# Mutating a nanobody against a gammaproteobacterial orphan protein

The starting design was a 112-residue nanobody, modelled against an orphan protein from Gammaproteobacteria, or possibly one domain of it.

Target sequence: MELYKQEFGQNFDLGFDFKDHPYLIDKSWHNDQCPSFYFKVGEQYYVLWVDYADVEQREEDTPRYVIVEAINEGTSELPEVYAGGGKIVFECEGYTDLKLFLACSQQSHVTH

Starting nanobody: EVQLVESGGGLVQAGGSLRLSCVASGITISNLFLAWYRQPPGNERDWVATIFRQYTRYADSVKGRFTVSRDNAKNTLYLQMNSLEPEDTATYYCWDFNNKIWGQGTLVTVSS

Predicted complex (target, then binder):
Amino acid sequence: MELYKQEFGQNFDLGFDFKDHPYLIDKSWHNDQCPSFYFKVGEQYYVLWVDYADVEQREEDTPRYVIVEAINEGTSELPEVYAGGGKIVFECEGYTDLKLFLACSQQSHVTH
Amino acid sequence: EVQLVESGGGLVQAGGSLRLSCVASGITISNLFLAWYRQPPGNERDWVATIFRQYTRYADSVKGRFTVSRDNAKNTLYLQMNSLEPEDTATYYCWDFNNKIWGQGTLVTVSS
Repeated sequence: MELYKQEFGQNFDLGFDFKDHPYLIDKSWHNDQCPSFYFKVGEQYYVLWVDYADVEQREEDTPRYVIVEAINEGTSELPEVYAGGGKIVFECEGYTDLKLFLACSQQSHVTH
Repeated sequence: EVQLVESGGGLVQAGGSLRLSCVASGITISNLFLAWYRQPPGNERDWVATIFRQYTRYADSVKGRFTVSRDNAKNTLYLQMNSLEPEDTATYYCWDFNNKIWGQGTLVTVSS
């Protein structure tokens, strides 16, 4: 059973199929507000926070999906990824926009 | 207060090139998640390209022909369109995913 379901409930709805995004690494913990996943783009780590679909269940007045810059304070083999104090780089309510952002971040094109 | 204004549209022969501009005011675009969309006559708005920092992604129909870029000093998003086809005829819009703002659009007509 996926870690986020262990930590937040077997019926937690991400709003998308986790299998479509294999680069997301589940780091969910029950003492956090909602599930979280880290990913890497180049050398920069990010954390995706996935809140409840139902606004009434959310602890913060924020969109369902929030992506922040993060730091790996561990090693590449044993990551310890923290989002605390990181800049919010993207947030959205619906999966359609999240999907576009994640797909863009996983495409390797050099632009200026 | 915050505006995106597209320009550079016009009539062009098939095989030709155009460069569209999207000038932002009231916001700084350097770290935003931005896109180009297009609306062919009588059809829905379609995604064309996205850019976040140095990362870009393109719709399959325009890959290799279109290039999205950004000039932070001019606070301007560009779309370089090469090898234009009649199927590229549309009103082109820039979109800011972070602030949820559309531009007004610029019409591109590609003649055979």

All structures and binding changes here were computed, and none was confirmed by measurement. Residues are numbered sequentially along each chain, without an antibody numbering scheme.

The nanobody sat against a target helix and neighbouring strands. Its Phe33 (CDR1), Phe52 (CDR2) and Phe97 (CDR3) covered a hydrophobic patch formed by the target's Val89, Phe90, Leu100, Phe101 and Cys104, with framework Trp47 also meeting Leu100. Binder Tyr55 and Arg57 lay toward the helix's end, and binder Arg53 formed a salt bridge with target Glu69.

## 1. Binder position 100

Threonine in place of Lys100 was predicted to hinder binding severely. This CDR3 lysine had only grazed target Glu91, and the variant could not be placed reliably. So faint a contact does not explain the loss.

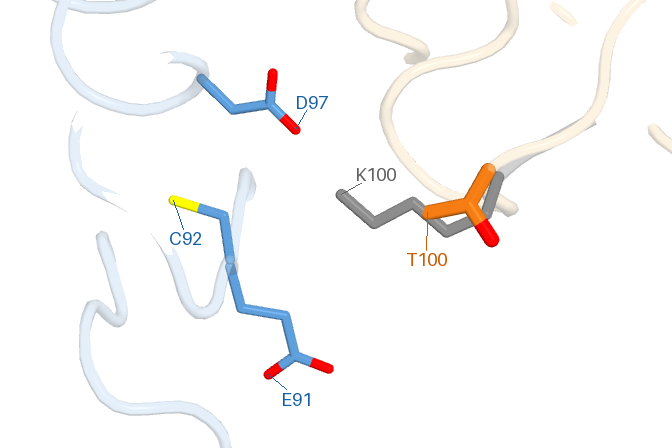
Threonine in place of Lys100, overlaid on the earlier pose near target Glu91, with the old side chain gray, the new one orange and target residues blue. Dashes in these pictures mark polar contacts in a single prediction; a bond that most other predictions lack is treated as absent in the text.

## 2. Binder positions 54, 57 and 98

With proline in place of Gln54, glutamine in place of Arg57 and threonine in place of Asn98, modelled binding dropped sharply. Gln54 had hydrogen-bonded backbone to backbone with target Thr111, Arg57 had lain against target Ala103, Cys104 and Gln107, and Asn98 had bonded to target Val89's backbone. Proline lacks a backbone amide hydrogen, but with no dependable pose, no single mutation could be blamed.

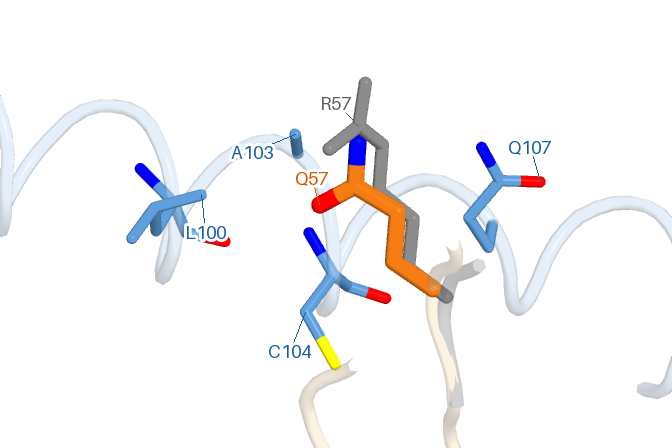
Glutamine in place of Arg57, beside target Ala103, Cys104 and Gln107.

## 3. Binder position 52

Tyrosine in place of Phe52 was predicted to destabilize the complex. The phenylalanine had rested on target Val89 and Phe101, and the variant's placement was uncertain. The added hydroxyl may have been costly to bury among nonpolar side chains.

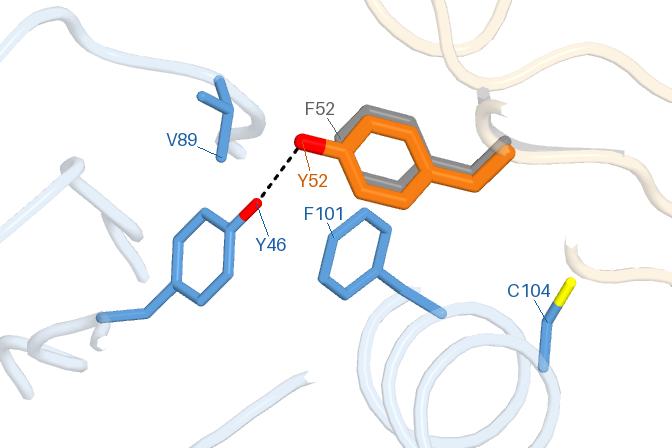
Tyrosine in place of Phe52, beside target Tyr46, Val89 and Phe101.

## 4. Binder positions 52, 54 and 57

The binder bearing valine in place of both Phe52 and Gln54, plus tyrosine in place of Arg57, was expected to stick far worse than the running best. No convincing pose emerged. Valine would cover less of target Val89 and Phe101 than a ring, though the other mutations may also have contributed.

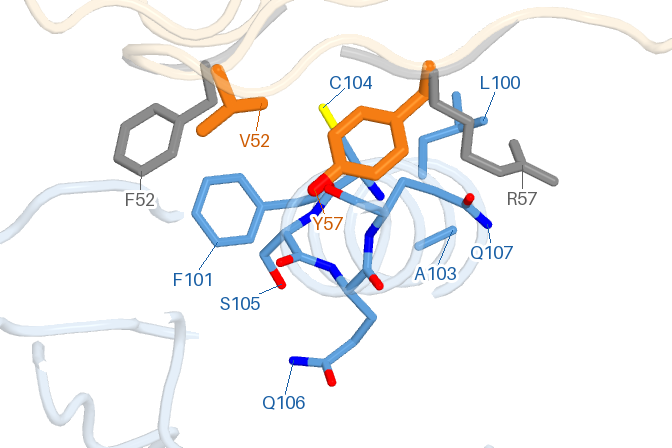
Tyrosine in place of Arg57 and valine in place of Phe52, overlaid on the earlier pose near target Phe101, Cys104 and Gln107.

## 5. Binder positions 33, 56 and 57

With tyrosine in place of Phe33, lysine in place of Thr56 and glutamine in place of Arg57, the predicted grip became much looser. Phe33 had nestled among target Phe90, Leu100, Phe101 and Cys104, while Thr56 had touched target Thr111. All three mutations added or rearranged polar groups, and the unreliable pose left their effects unresolved.

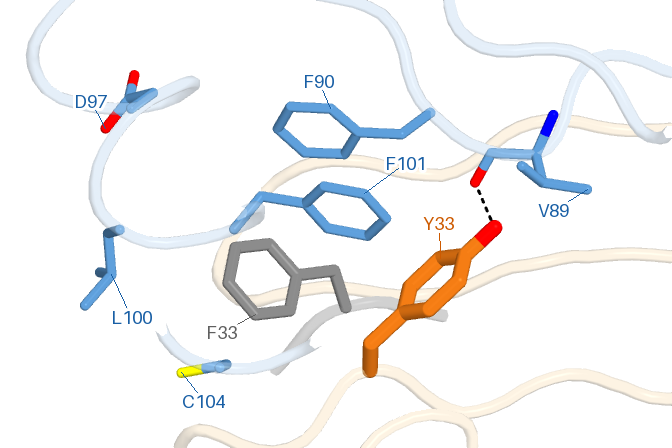
Tyrosine in place of Phe33, among target Phe90, Leu100, Phe101 and Cys104.

## 6. Binder position 33

Histidine in place of Phe33 greatly hindered predicted binding and left no trustworthy pose. A smaller, more polar ring probably suited the greasy surface around target Phe90 and Phe101 poorly.

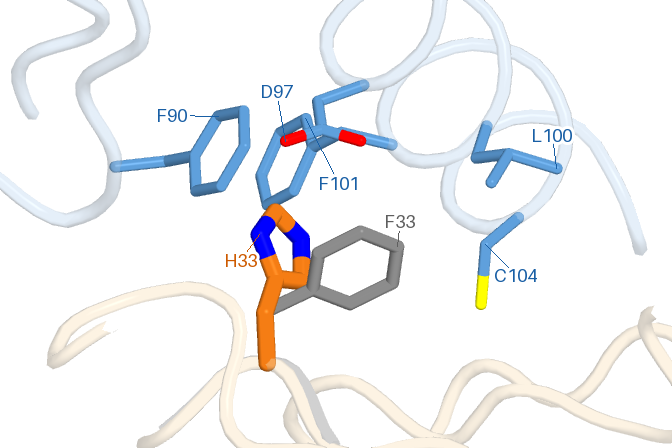
Histidine in place of Phe33, overlaid on the earlier pose near target Phe90, Leu100 and Phe101.

## 7. Binder position 55

With isoleucine in place of Tyr55, computed binding fell steeply. The tyrosine had leaned on target Val41 and Cys104, whereas the variant found no settled position. Isoleucine branches close to the backbone, which may have been awkward in this CDR2 turn.

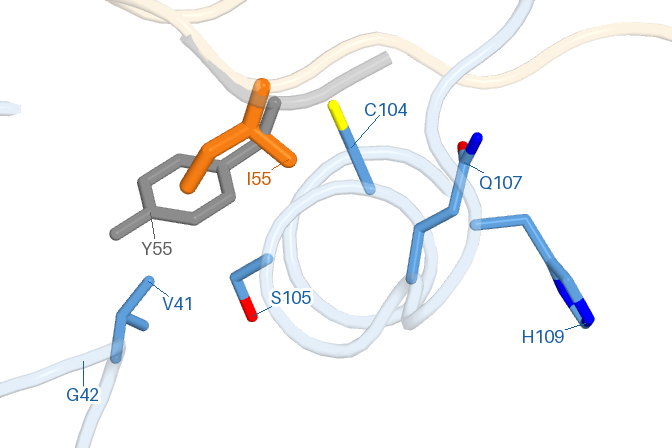
Isoleucine in place of Tyr55, near target Val41 and Cys104.

## 8. Binder positions 33, 54 and 57

Aspartate in place of Phe33, lysine in place of Gln54 and glutamate in place of Arg57 left the complex's predicted stability about unchanged. The nanobody, however, docked differently. Its Asp33 bonded to target Gly85's backbone, while Lys54 and Glu57 formed salt bridges with target Asp51 and Lys27, respectively. This did not show that the original site tolerated these charges, and the starting design remained the running best.

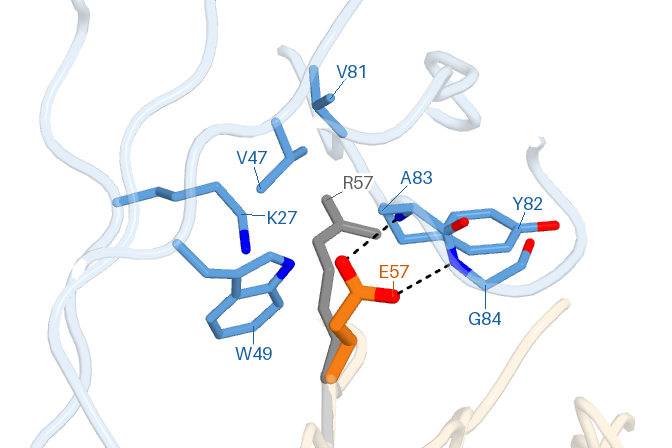
Glutamate in place of Arg57, with the old binder overlaid on the new pose near target Lys27, Trp49 and Tyr82.

## 9. Binder position 55

The binder with histidine in place of Tyr55 was predicted to stick about as well as the running best. Histidine kept the contacts with target Val41 and Cys104, suggesting that a smaller, polar ring sufficed here. It was not adopted.

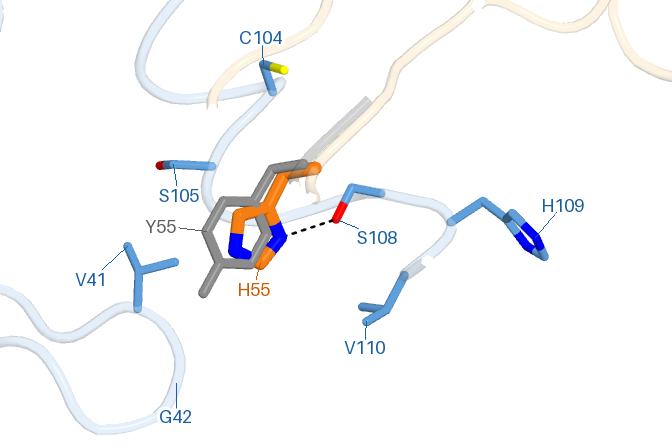
Histidine in place of Tyr55, beside target Val41 and Cys104.

## 10. Binder position 52

With tryptophan in place of Phe52, the binder was predicted to grip far more tightly. Tryptophan retained target Val89 and Phe101 and also reached Val41, Tyr46 and Ser105. Its broader ring system apparently filled space between helix and strands that phenylalanine had left open. This variant became the running best.

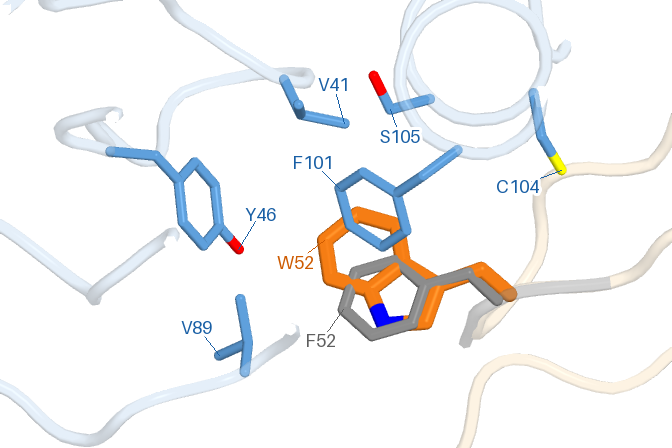
Tryptophan in place of Phe52, among target Val41, Tyr46, Val89, Phe101 and Ser105.

## 11. Binder position 57

Leucine in place of Arg57 helped predicted binding. In the running best, arginine had touched target Ala103 and Cys104. Leucine kept both and added Gln107, although binder Thr50 eased away from Cys104. A compact nonpolar side chain plausibly suited this uncharged stretch better, and the mutation was carried forward.

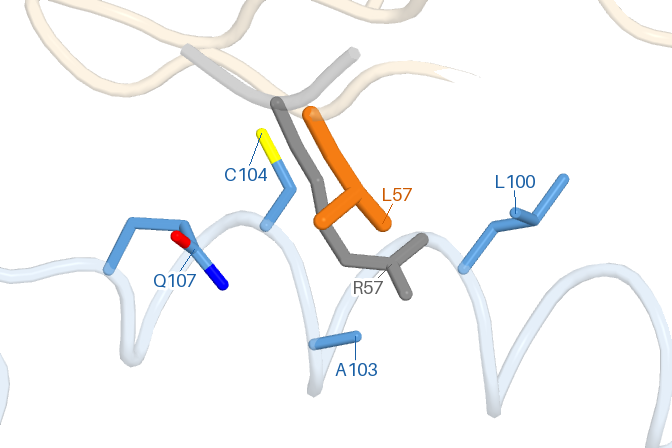
Leucine in place of Arg57, beside target Ala103, Cys104 and Gln107.

## 12. Binder positions 50, 53 and 55

With serine in place of Thr50 and leucine in place of both Arg53 and Tyr55, modelled binding rose. Ser50, like the threonine, only brushed target Cys104. Leu53 gave up arginine's hydrogen bond to target Tyr46, while Leu55 kept target Cys104 and exchanged Val41 for Ser105 and His109. These contacts did not reveal which mutation mattered, and all three entered the running best.

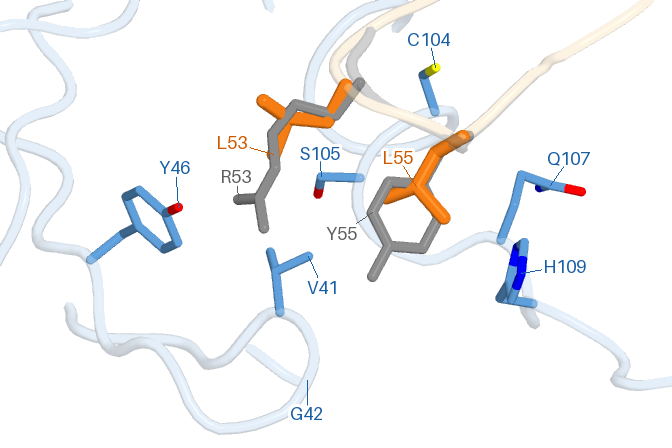
Leucine in place of Tyr55 and of Arg53, near target Tyr46, Cys104, Ser105 and His109.

## 13. Binder position 100

Threonine in place of Lys100, now on the running best, left the modelled complex about as stable. Lysine's hydrogen bond to the backbone of target Glu91 disappeared, as did binder Asn98's to that of Val89. The same mutation had been very costly in variant 1, so stronger packing elsewhere may have made the interface more forgiving. Lysine was retained.

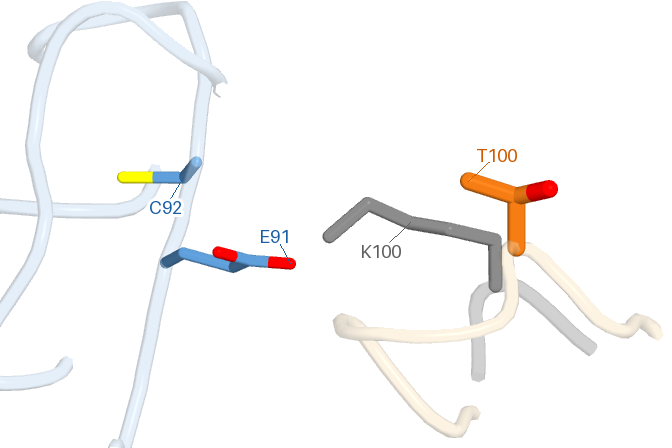
Threonine in place of Lys100, near target Glu91 and Cys92.

## 14. Binder positions 50, 52 and 98

The binder bearing glutamate in place of Ser50, phenylalanine in place of Trp52 and threonine in place of Asn98 was expected to stick much worse than the running best. Phe52 held only target Tyr46 and Phe101, Glu50 brought a charge against target Leu100 and Cys104, and Thr98 lost the bond to target Val89. Given variant 10, removing tryptophan probably contributed.

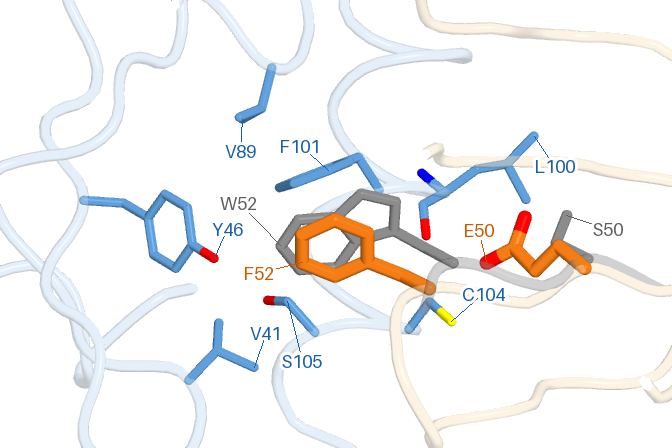
Phenylalanine in place of Trp52 and glutamate in place of Ser50, near target Tyr46, Leu100, Phe101 and Cys104.

## 15. Binder positions 50, 51 and 55

With arginine in place of Ser50, valine in place of Ile51 and serine in place of Leu55, the predicted grip loosened. Arg50 met target Leu100, and binder Trp47 lost that contact. Position 51 still only skimmed target Cys104. Ser55 bonded to the backbone of target Ser105 and Gln107 but left His109. Those bonds may not have repaid the lost packing.

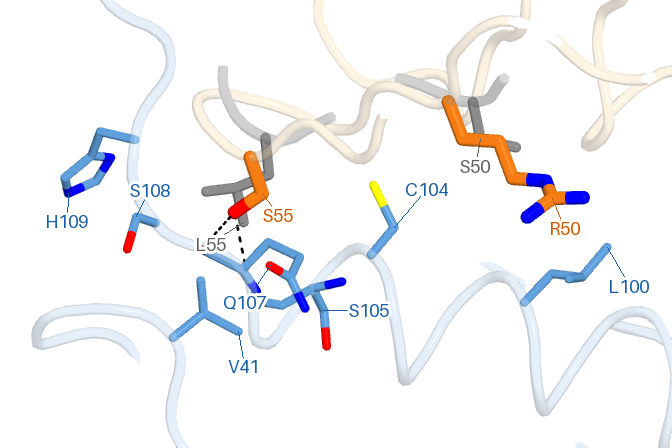
Serine in place of Leu55 and arginine in place of Ser50, near target Leu100, Ser105 and Gln107.

## 16. Binder position 55

Tyrosine in place of Leu55 was predicted to be roughly binding-neutral. It kept target Cys104 and His109 and traded Ser105 for Val41. This suggested that variant 12 owed its gain more to position 50 or 53, or both. Leucine stayed.

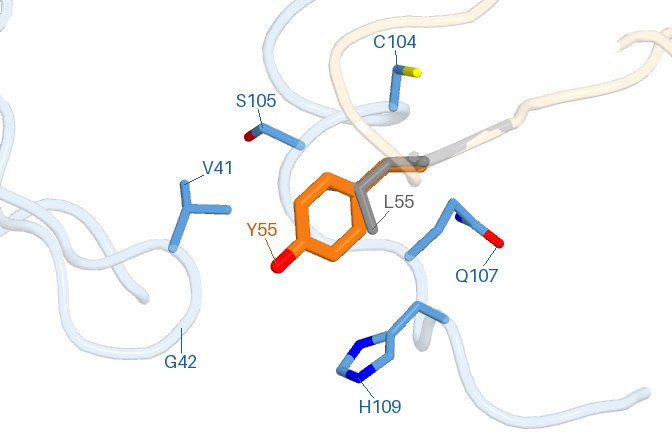
Tyrosine in place of Leu55, beside target Val41, Cys104 and His109.

## 17. Binder positions 50, 52 and 55

With threonine in place of Ser50, phenylalanine in place of Trp52 and tyrosine in place of Leu55, computed binding plunged. Thr50 touched target Leu100, and Tyr55 gained contacts that included a bond to target Gly42's backbone, but Phe52 lost target Val41, Val89 and Ser105. Since Tyr55 alone had been neutral and Thr50 had been tolerated earlier, losing tryptophan was the likeliest cause.

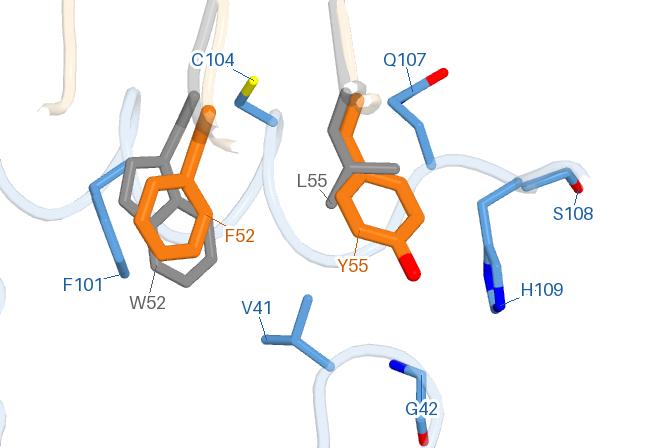
Tyrosine in place of Leu55 and phenylalanine in place of Trp52, near target Val41, Phe101, Cys104 and His109.

## What the target wants from a binder

The best design overall was variant 12, carrying Ser50, Trp52, Leu53, Leu55 and Leu57. It had a confidently modelled interface and was predicted to bind far better than the start.

Final nanobody: EVQLVESGGGLVQAGGSLRLSCVASGITISNLFLAWYRQPPGNERDWVASIWLQLTLYADSVKGRFTVSRDNAKNTLYLQMNSLEPEDTATYYCWDFNNKIWGQGTLVTVSS

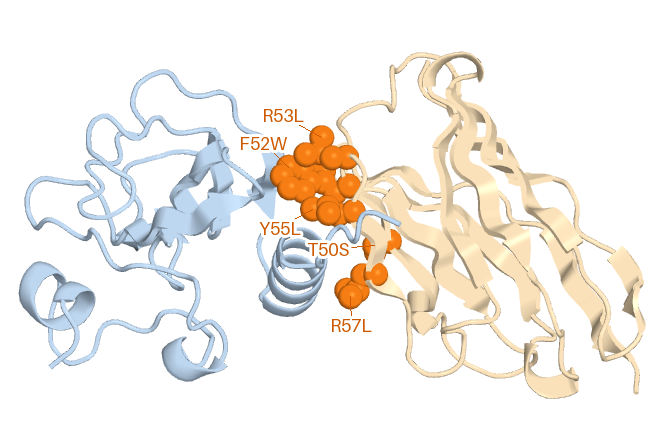
The final complex, with the target pale blue, the binder pale orange and side chains that differ from the start as orange spheres.

The predictions favored broad hydrophobic coverage of the target's helix and adjoining strands. Binder position 52 did best with tryptophan, and position 57 preferred leucine to arginine. Phe33 held the patch around target Phe90, Leu100 and Phe101, alongside Trp47 and Phe97, which were never varied. Position 55 accepted tyrosine, histidine or leucine, and position 53 could forgo arginine. Asn98 and Lys100 supplied hydrogen bonds to the target's backbone, though these appeared dispensable in the improved design.

The predictions argued against smaller rings at binder position 52, histidine at 33 and isoleucine at 55. Large charged residues at 50 also looked unfavorable, although they were tried only alongside other mutations.